Tuning a nanobody against the sulfur reduction protein DsrE

The starting design is a 120-residue nanobody (VHH) that sits against DsrE, from the Terrabacteria group, using all three CDR loops and a little framework. The structures and outcomes here are all model predictions, and none has been checked by experiment.

Target sequence (possibly one domain of the protein): MKTLTMFLTTTPYAYENTHTAIQLARAALDKGYAVNLFASADGVHNFSRDQNPKGLPHASKEFAELMARGLRVELCGTCLNFRGIGADDFLPGAEPSSMKRLFGLMKLSDVFITLGS

Starting binder: QVQLVESGGGLVQAGGSLRLSCAASGSISSIYEIGWYRQAPGKQREVVATSVGPDLFLYADSVKGRFTISRDNDKNTVDLQMNNLKPEDTADYYCRARDTSGEYPPADYWGQGTQVTVSS

The predicted pose of the binder on its target:
């Protein structure tokens, strides 16, 4: 089984990176990849609960559907802490994580893609 | 390969305090997250407080300021000090650890749980 890991650092609704991450994750899952997404910096906001994006595709809903299909989501714990985001303020199934874990994902992955500013 | 044993649950009146302890054994040096989750009857399991590193602690909003998680790597324990307890804190409390040796999926370990009941 091949593994794709995406490193997402940009907020939803202000950048195209969220849409790119969603489409890459969907395509990779369709091909039978193990798919990881590590969110850091402002990228953690893609996974906040209760988003209301009037007139735009709903990022957290799309990610929730992909997570039900096996997308694994890890959020930089330091980035959550700096932003005052509590352990229960993001989508169920997303897990707080660390830079040590990100380095492990980089070593493990067949494909590693950065989606940042 | 990692075993987790919870203790310290019980019955307590609202406004009281309780200290939960999770003793970990086995290959725990690579654990990057260890923390406390809870499940009330008829509800989904939810995070309470977790340690994502030796100095990084995250809390659910409902417990911030009331609960304190502490981690002692020498004793291989993770404790949850629960103060100013409320009836809505009534749940089974579970210790959880995730091994982050870079493997996919990471190994995920749960304890058997300890019951906390807060009477009004």
């Amino acid at each position: 089984m091949k593994t794709l890991t995406m490193f997402l650092t940009t907020t939803p609704y202000a950048y195209e990176n969220t849409h790119t991450a969603i489409q890459l994750a969907r395509a990779a899952l369709d091909k039978g990849y193990a798919v990881n997404l590590f969110a850091s910096a402002d990228g953690v906001h893609n996974f906040s609960r209760d988003q209301n994006p009037k007139g735009l595709p709903h990022a957290s809903k799309e990610f929730a559907e992909l997570m039900a299909r096996g997308l694994r989501v890890e959020l930089c714990g330091t980035c959550l802490n700096f932003r005052g985001i509590g352990a229960d303020d993001f989508l169920p199934g997303a897990e707080p994580s660390s830079m040590k874990r990100l380095f492990g994902l980089m070593k493990l992955s067949d494909v590693f893609i950065t989606l940042g500013s | 390969q990692v075993q987790l044993v919870e203790s310290g649950g019980g019955l307590v009146q609202a406004g009281g305090s309780l200290r939960l302890s999770c003793a970990a054994s086995g290959s725990i040096s690579s654990i990057y997250e260890i923390g406390w989750y809870r499940q009330a009857p008829g509800k989904q399991r939810e995070v309470v407080a977790t340690s994502v590193g030796p100095d990084l602690f995250l809390y659910a909003d409902s417990v911030k300021g009331r609960f304190t998680i502490s981690r002692d790597n020498d004793k291989n324990t993770v404790d949850l000090q629960m103060n100013n307890l409320k009836p809505e804190d009534t749940a089974d409390y579970y210790c959880r650890a995730r091994d982050t040796s870079g493997e996919y999926p990471p190994a995920d370990y749960w304890g058997q749980g300890t019951q906390v009941t807060v009477s009004s």

Numbering runs sequentially along each chain, with no antibody scheme. The binder's CDR2 lies across target G77, T78, N81, A87 and P96, with framework beside target D88. In CDR1, Y32 rests on target S97 and E33 sits near the similarly charged target E95. CDR3 forms salt bridges to that glutamate through R96 and R98, and reaches on to target R101, R72 and N36. Each round is compared with the template, meaning the best design so far.

We begin with L to T at position 56, in CDR2. Provided this swap is present, the binder's hold on the target is predicted to tighten. The leucine lies against target G77, T78 and N81, while threonine keeps only N81. Its neighbors move in, though: binder V52 reaches target G77, and binder F57 makes a backbone hydrogen bond to N81. A smaller side chain may let the loop settle closer. T56 joins the template.

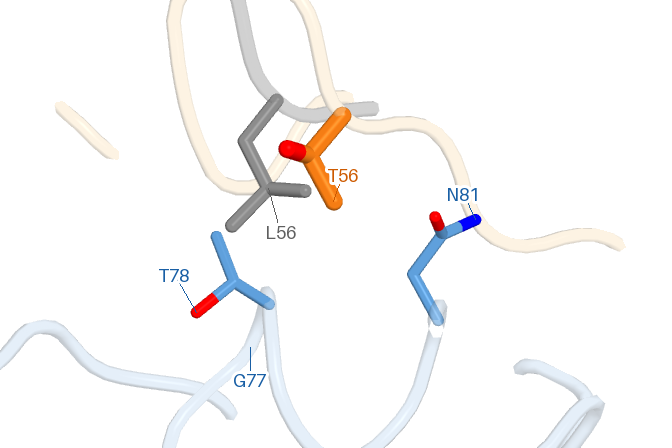
L to T at position 56 near target G77, T78 and N81, with the old side chain gray, the new one orange and target residues blue. Dashes in these pictures mark polar contacts in a single prediction; a bond that most other predictions lack is treated as absent in the text.

Next come Y to N at position 32, F to T at 57 and E to D at 103. If these swaps are made, the binder is expected to bind about equally well. N32 trades tyrosine's packing on target S98 and K100 for a hydrogen bond to S98. T57 loses the backbone bond to target N81, and CDR3 position 103 only grazes the target either way. Gains and losses may cancel, and the template stays.

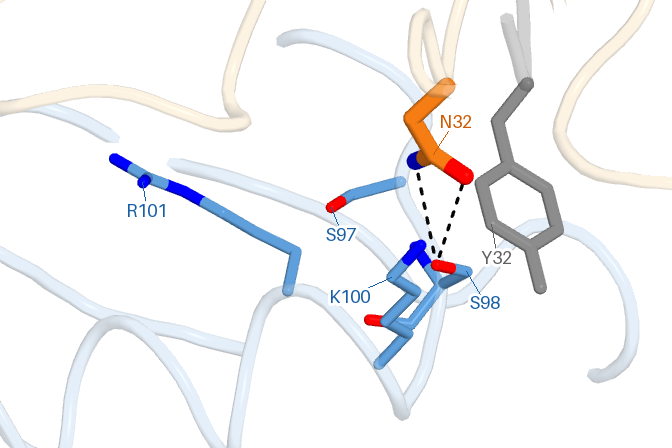
Y to N at position 32, with target S97, S98, K100 and R101.

For S to R at position 30, T to R at 56 and E to D at 103, the model expects binding to fall sharply. It cannot place this variant reliably, so there are no new contacts to read. Binder S30 has no steady contact to lose, and D103 appeared in the previous, neutral combination. A long arginine replacing the threonine against target N81 is therefore a suspect, though an unproven one.

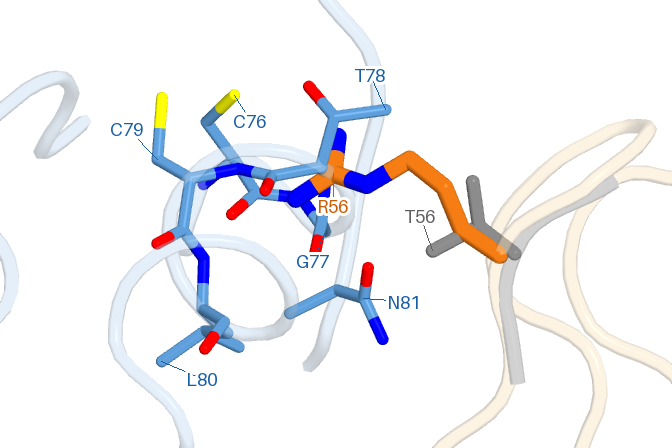
T to R at position 56, with the variant laid onto the earlier pose near target G77, T78 and N81.

Now take Y to H at position 32 by itself. With this swap present, the predicted hold loosens. Histidine gives up tyrosine's contact with target K100, but packs on S97 and S98 and hydrogen bonds to the S97 backbone. Binder Y104 also gains a bond to target R72. These contacts look reasonable and do not explain the loss. The template keeps Y32.

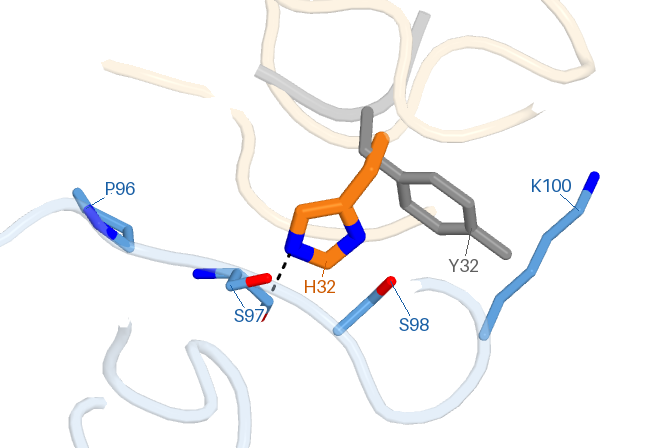
Y to H at position 32, with target P96, S97, S98 and K100.

The following round combines Y to H at position 32, E to T at 33 and F to K at 57. If all three are made, the binder is predicted to bind better. H32 now packs on target S97 and hydrogen bonds to S98, and K57 keeps the backbone bond to target N81. T33 only brushes target P96, but it removes a negative charge from beside target E95. Relief of that repulsion is a plausible explanation, although no swap can take sole credit. Since histidine alone lost ground, its surroundings seem to matter. All three enter the template.

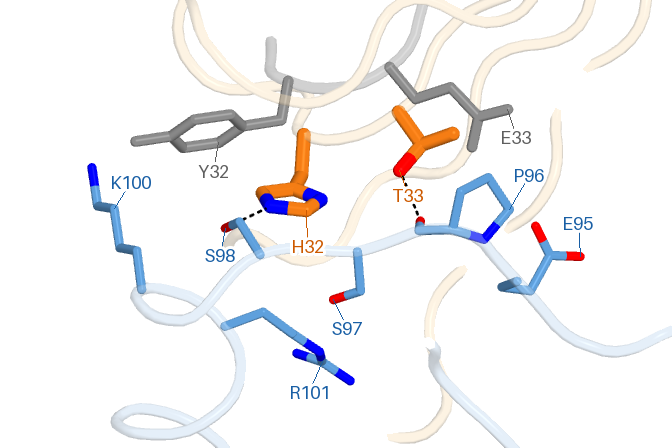
Y to H at position 32 and E to T at 33, with target E95, P96, S97, S98 and R101.

For T to E at position 33, T to R at 56 and D to W at 99, the model expects a steep fall in binding. The nanobody docks in a different pose. E33 bonds to the backbone of target A87, and R56 leaves target G77 and T78 for G84 and a salt bridge with D89. In CDR3, where D99 had no steady contact, tryptophan lies against target L80, F90 and P96. These attractive contacts belong to another arrangement, so they cannot simply be added to the old ones. We keep the template.

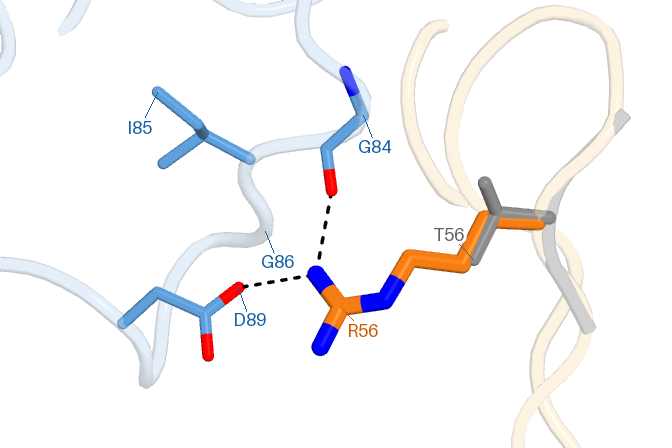
T to R at position 56, with the old binder laid onto the new pose near target G84, I85, G86 and D89.

Then comes T to Y at position 100, in CDR3. Provided the tyrosine is there, the hold should tighten, by the model's estimate. Threonine packs only on target R101, whereas tyrosine reaches E74 as well. A broad ring with a polar tip suits long charged side chains, and the added coverage probably outweighs a lost contact between binder T50 and target P96. Y100 is carried forward.

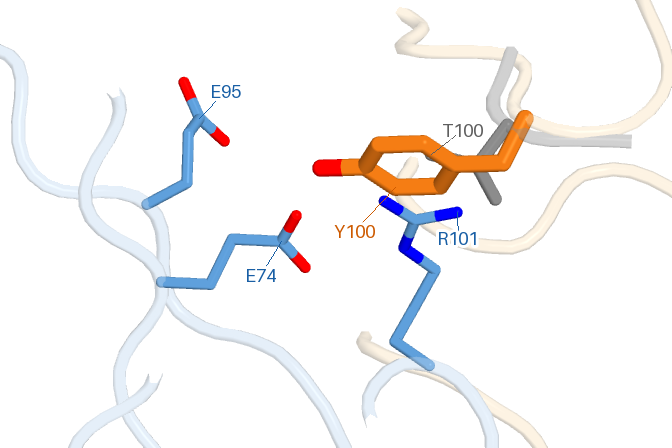
T to Y at position 100, with target E74, E95 and R101.

If we make H to Y at position 32, Y to F at 100 and Y to F at 104, the binder is expected to bind worse. Y32 has no steady contact, where histidine engaged target S97, S98 and R101. F100 spreads onto target E95 and S97, while binder R96 loses its salt bridge to E95. F104, lacking a hydroxyl, drops the hydrogen bond to target N36 and also leaves L108. Lost polar contacts may outweigh the extra packing, but the blame cannot be divided.

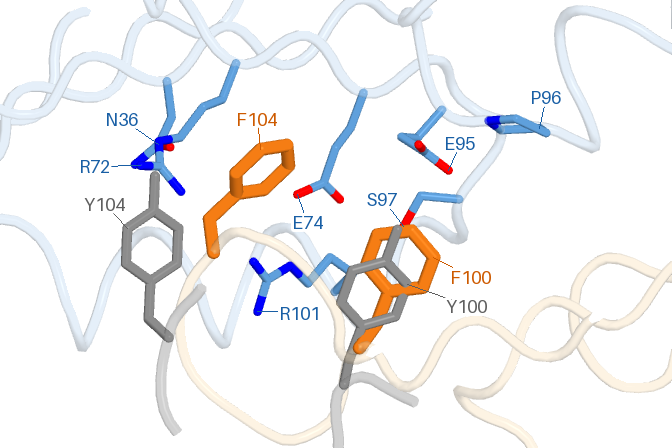
Y to F at positions 104 and 100, with the old binder laid onto the new pose near target N36, R72, E74, E95 and R101.

For V to I at position 52, Y to R at 104 and P to L at 106, predicted binding falls a long way. I52 packs on target P96 and S97 just as valine does. R104 abandons target N36, R72 and L108, and L106 loses proline's light touch on R72. Putting a positive charge where a ring lay against an arginine looks unfavorable, though the other swaps may contribute.

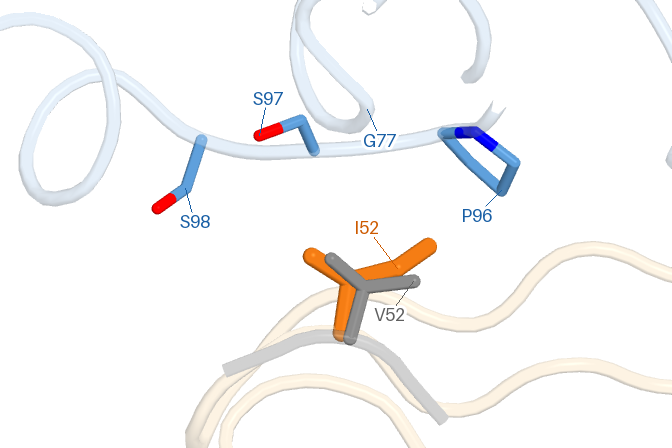
V to I at position 52, with target G77, P96, S97 and S98.

Another round brings L to P at position 58, Y to R at 100 and P to I at 106. With these present, the modelled hold loosens drastically, and no dependable pose emerges. In the template, L58 rests on target L80, A87 and P96, and Y100 on target E74 and R101. Proline could distort the binder's strand, and arginine could be repelled by R101, but neither idea is tested separately.

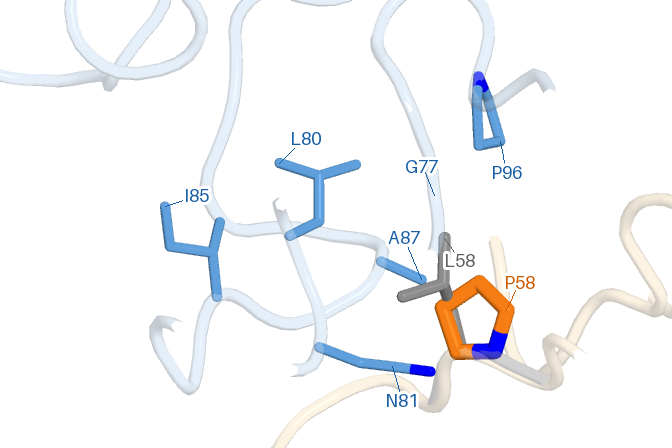
L to P at position 58, with the variant laid onto the earlier pose near target L80, A87 and P96.

If L to Y at position 58 is the only swap, the binder is predicted to bind far worse. Again the model finds no convincing placement. Leucine occupies a hydrophobic patch formed by target L80, A87 and P96, and a longer, rigid ring with a hydroxyl probably fits it poorly.

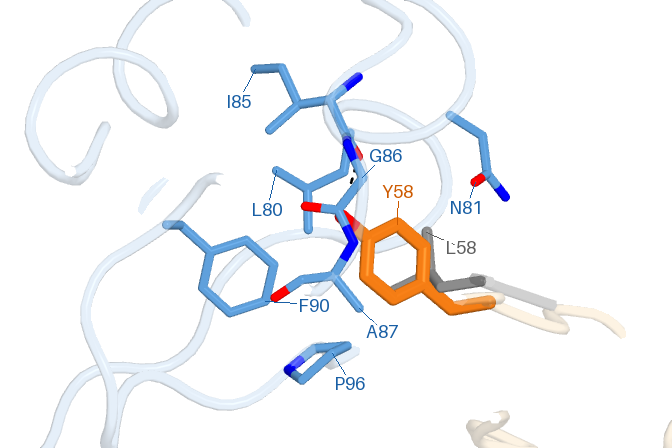
L to Y at position 58, with target L80, N81, A87, F90 and P96.

For H to N at position 32, the model expects binding to fall. Asparagine preserves the hydrogen bond to target S98 but loses histidine's packing on S97 and R101. Binder K57 also loses its backbone bond to target N81. In this template, the ring seems to supply something that the S98 bond alone cannot.

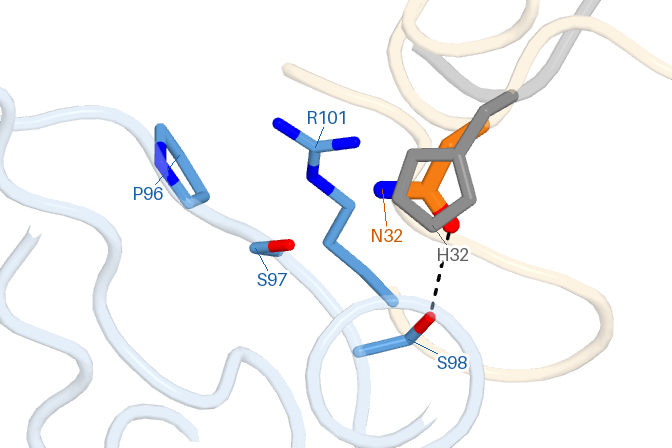
H to N at position 32, with target P96, S97, S98 and R101.

Next are T to H at position 33, K to S at 57 and Y to I at 104. When these are present, the predicted hold loosens. H33 packs more fully on target P96, but S57 loses the backbone bond to target N81. I104 shifts toward target L105 and L108, leaving N36 and R72, and binder H32 slips off target S97 and R101. The added packing apparently does not cover these losses.

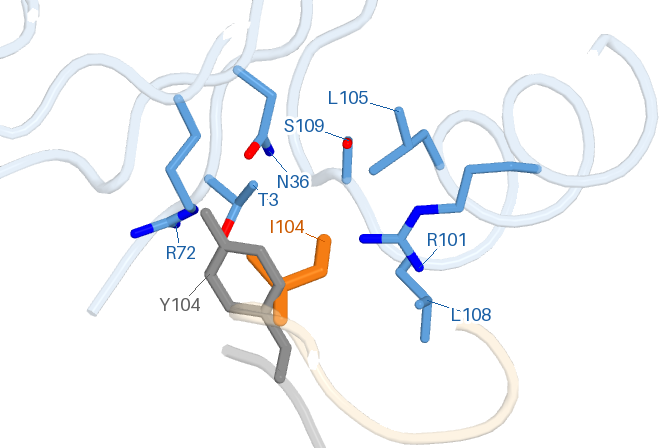
Y to I at position 104, with target N36, R72, L105 and L108.

If K to H at position 57 is made, the binder is expected to bind about as well as before. Both residues bond to target N81 through their backbone, which probably leaves the side chain some freedom. Binder T50 regains contact with target P96 to no clear benefit, and K57 stays.

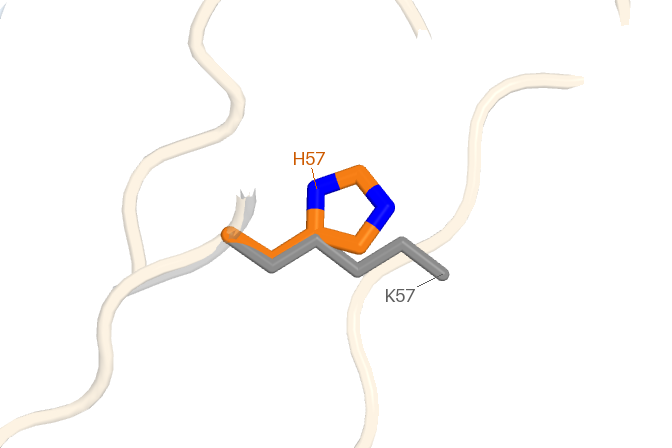
K to H at position 57, with no target residue close enough to be drawn.

For L to W at position 58, the model expects binding to fall heavily. The variant has no trustworthy pose. Tryptophan is hydrophobic, but its double ring is likely too bulky for leucine's place against target L80, A87 and P96.

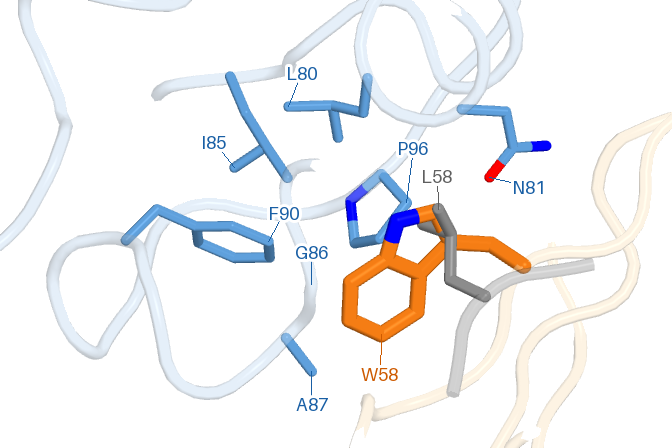
L to W at position 58, with target L80, N81, A87, F90 and P96.

Now try L to F at position 58. Provided this swap is present, the hold is predicted to loosen greatly. Phenylalanine does get a pose, keeping target L80, A87 and P96 and adding G77 and N81, so the contacts alone do not account for the drop. Taken with tyrosine and tryptophan, it suggests that this patch suits leucine's branched shape better than an aromatic ring.

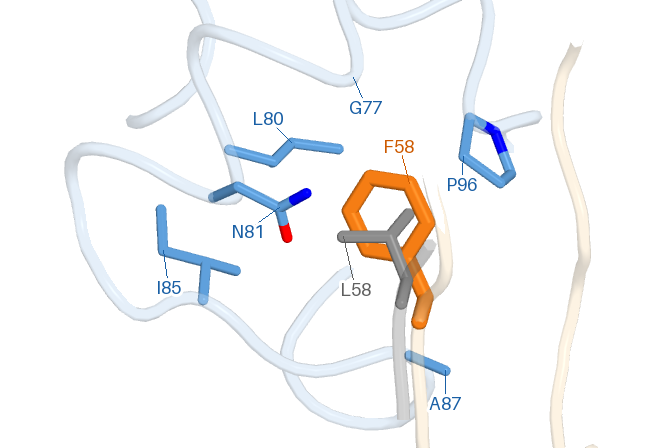
L to F at position 58, with target G77, L80, N81, A87 and P96.

If V to F at position 52 is made, the binder is expected to bind much worse. The ring keeps target P96 but exchanges S97 for G77. Farther away, binder H32 loses target R101, and binder Y104 loses its N36 bond and L108 packing. Extra bulk in CDR2 may be nudging the whole nanobody out of position.

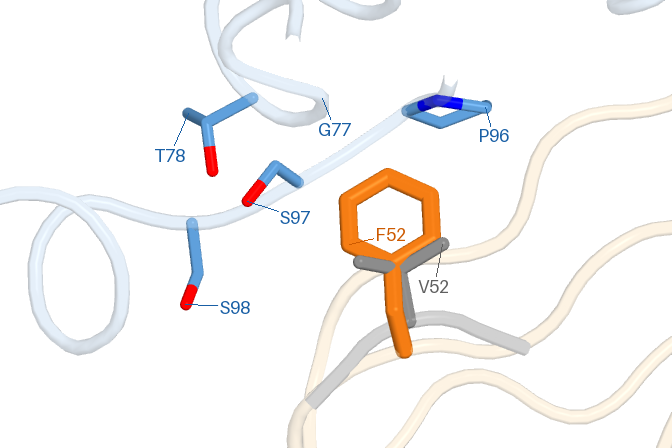
V to F at position 52, with target G77, P96 and S97.

For Y to H at position 100, the model expects a large fall in binding. Histidine still packs on target R101 but misses E74, and binder H32 loses its own contact with R101. Like the original threonine, this shorter residue does not span both target side chains, which supports the idea that tyrosine's reach matters.

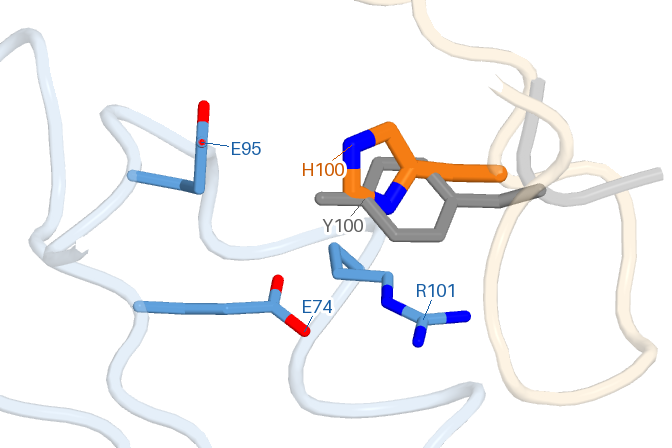
Y to H at position 100, with target E74, E95 and R101.

Take P to V at position 106. With this swap present, the predicted hold loosens. Proline only skims target R72, and valine makes no steady contact. Yet binder Y104 loses target N36 and L108, and binder H32 loses target R101. Proline's rigidity may help shape CDR3 so that other residues can reach their partners.

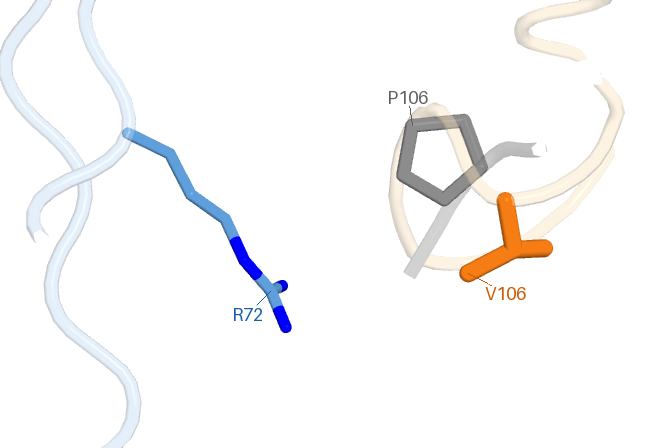
P to V at position 106, beside target R72.

The best design overall is the template established by T to Y at position 100. It carries H32, T33, T56, K57 and Y100, has a confidently modelled interface, and is predicted to bind far better than the start.

Final binder: QVQLVESGGGLVQAGGSLRLSCAASGSISSIHTIGWYRQAPGKQREVVATSVGPDTKLYADSVKGRFTISRDNDKNTVDLQMNNLKPEDTADYYCRARDYSGEYPPADYWGQGTQVTVSS

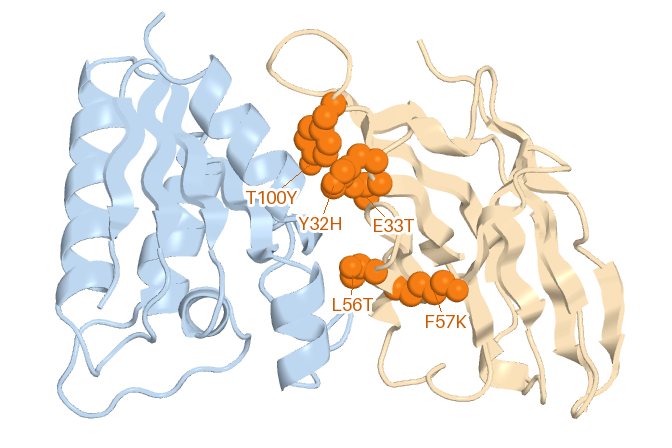
The whole final complex, with the target pale blue, the binder pale orange and side chains that differ from the start as orange spheres.

So what does this target want? In CDR2, the predictions favor modest side chains: valine at 52 against target P96 and S97, threonine at 56 near target G77, and leucine at 58 on target L80, A87 and P96. Position 57 works through its backbone and accepts lysine or histidine. Binder Y59 and D61 add backbone bonds to target A87 and D88, though neither was varied.

In CDR1, the favored combination is histidine at 32, meeting target S97, S98 and R101, with an uncharged threonine at 33. Histidine did not help alone. In CDR3, the modelled interface relies on R96 and R98 pairing with target E95, tyrosine at 100 spanning target E74 and R101, tyrosine at 104 engaging target N36, R72 and L108, and proline at 106, probably for loop shape.

The predictions argue against aromatic rings at binder positions 52 and 58, a shorter residue at 100, and valine in place of P106. They also lean against arginine at 56, an acid at 33 and replacing Y104, though that evidence comes only from combined swaps.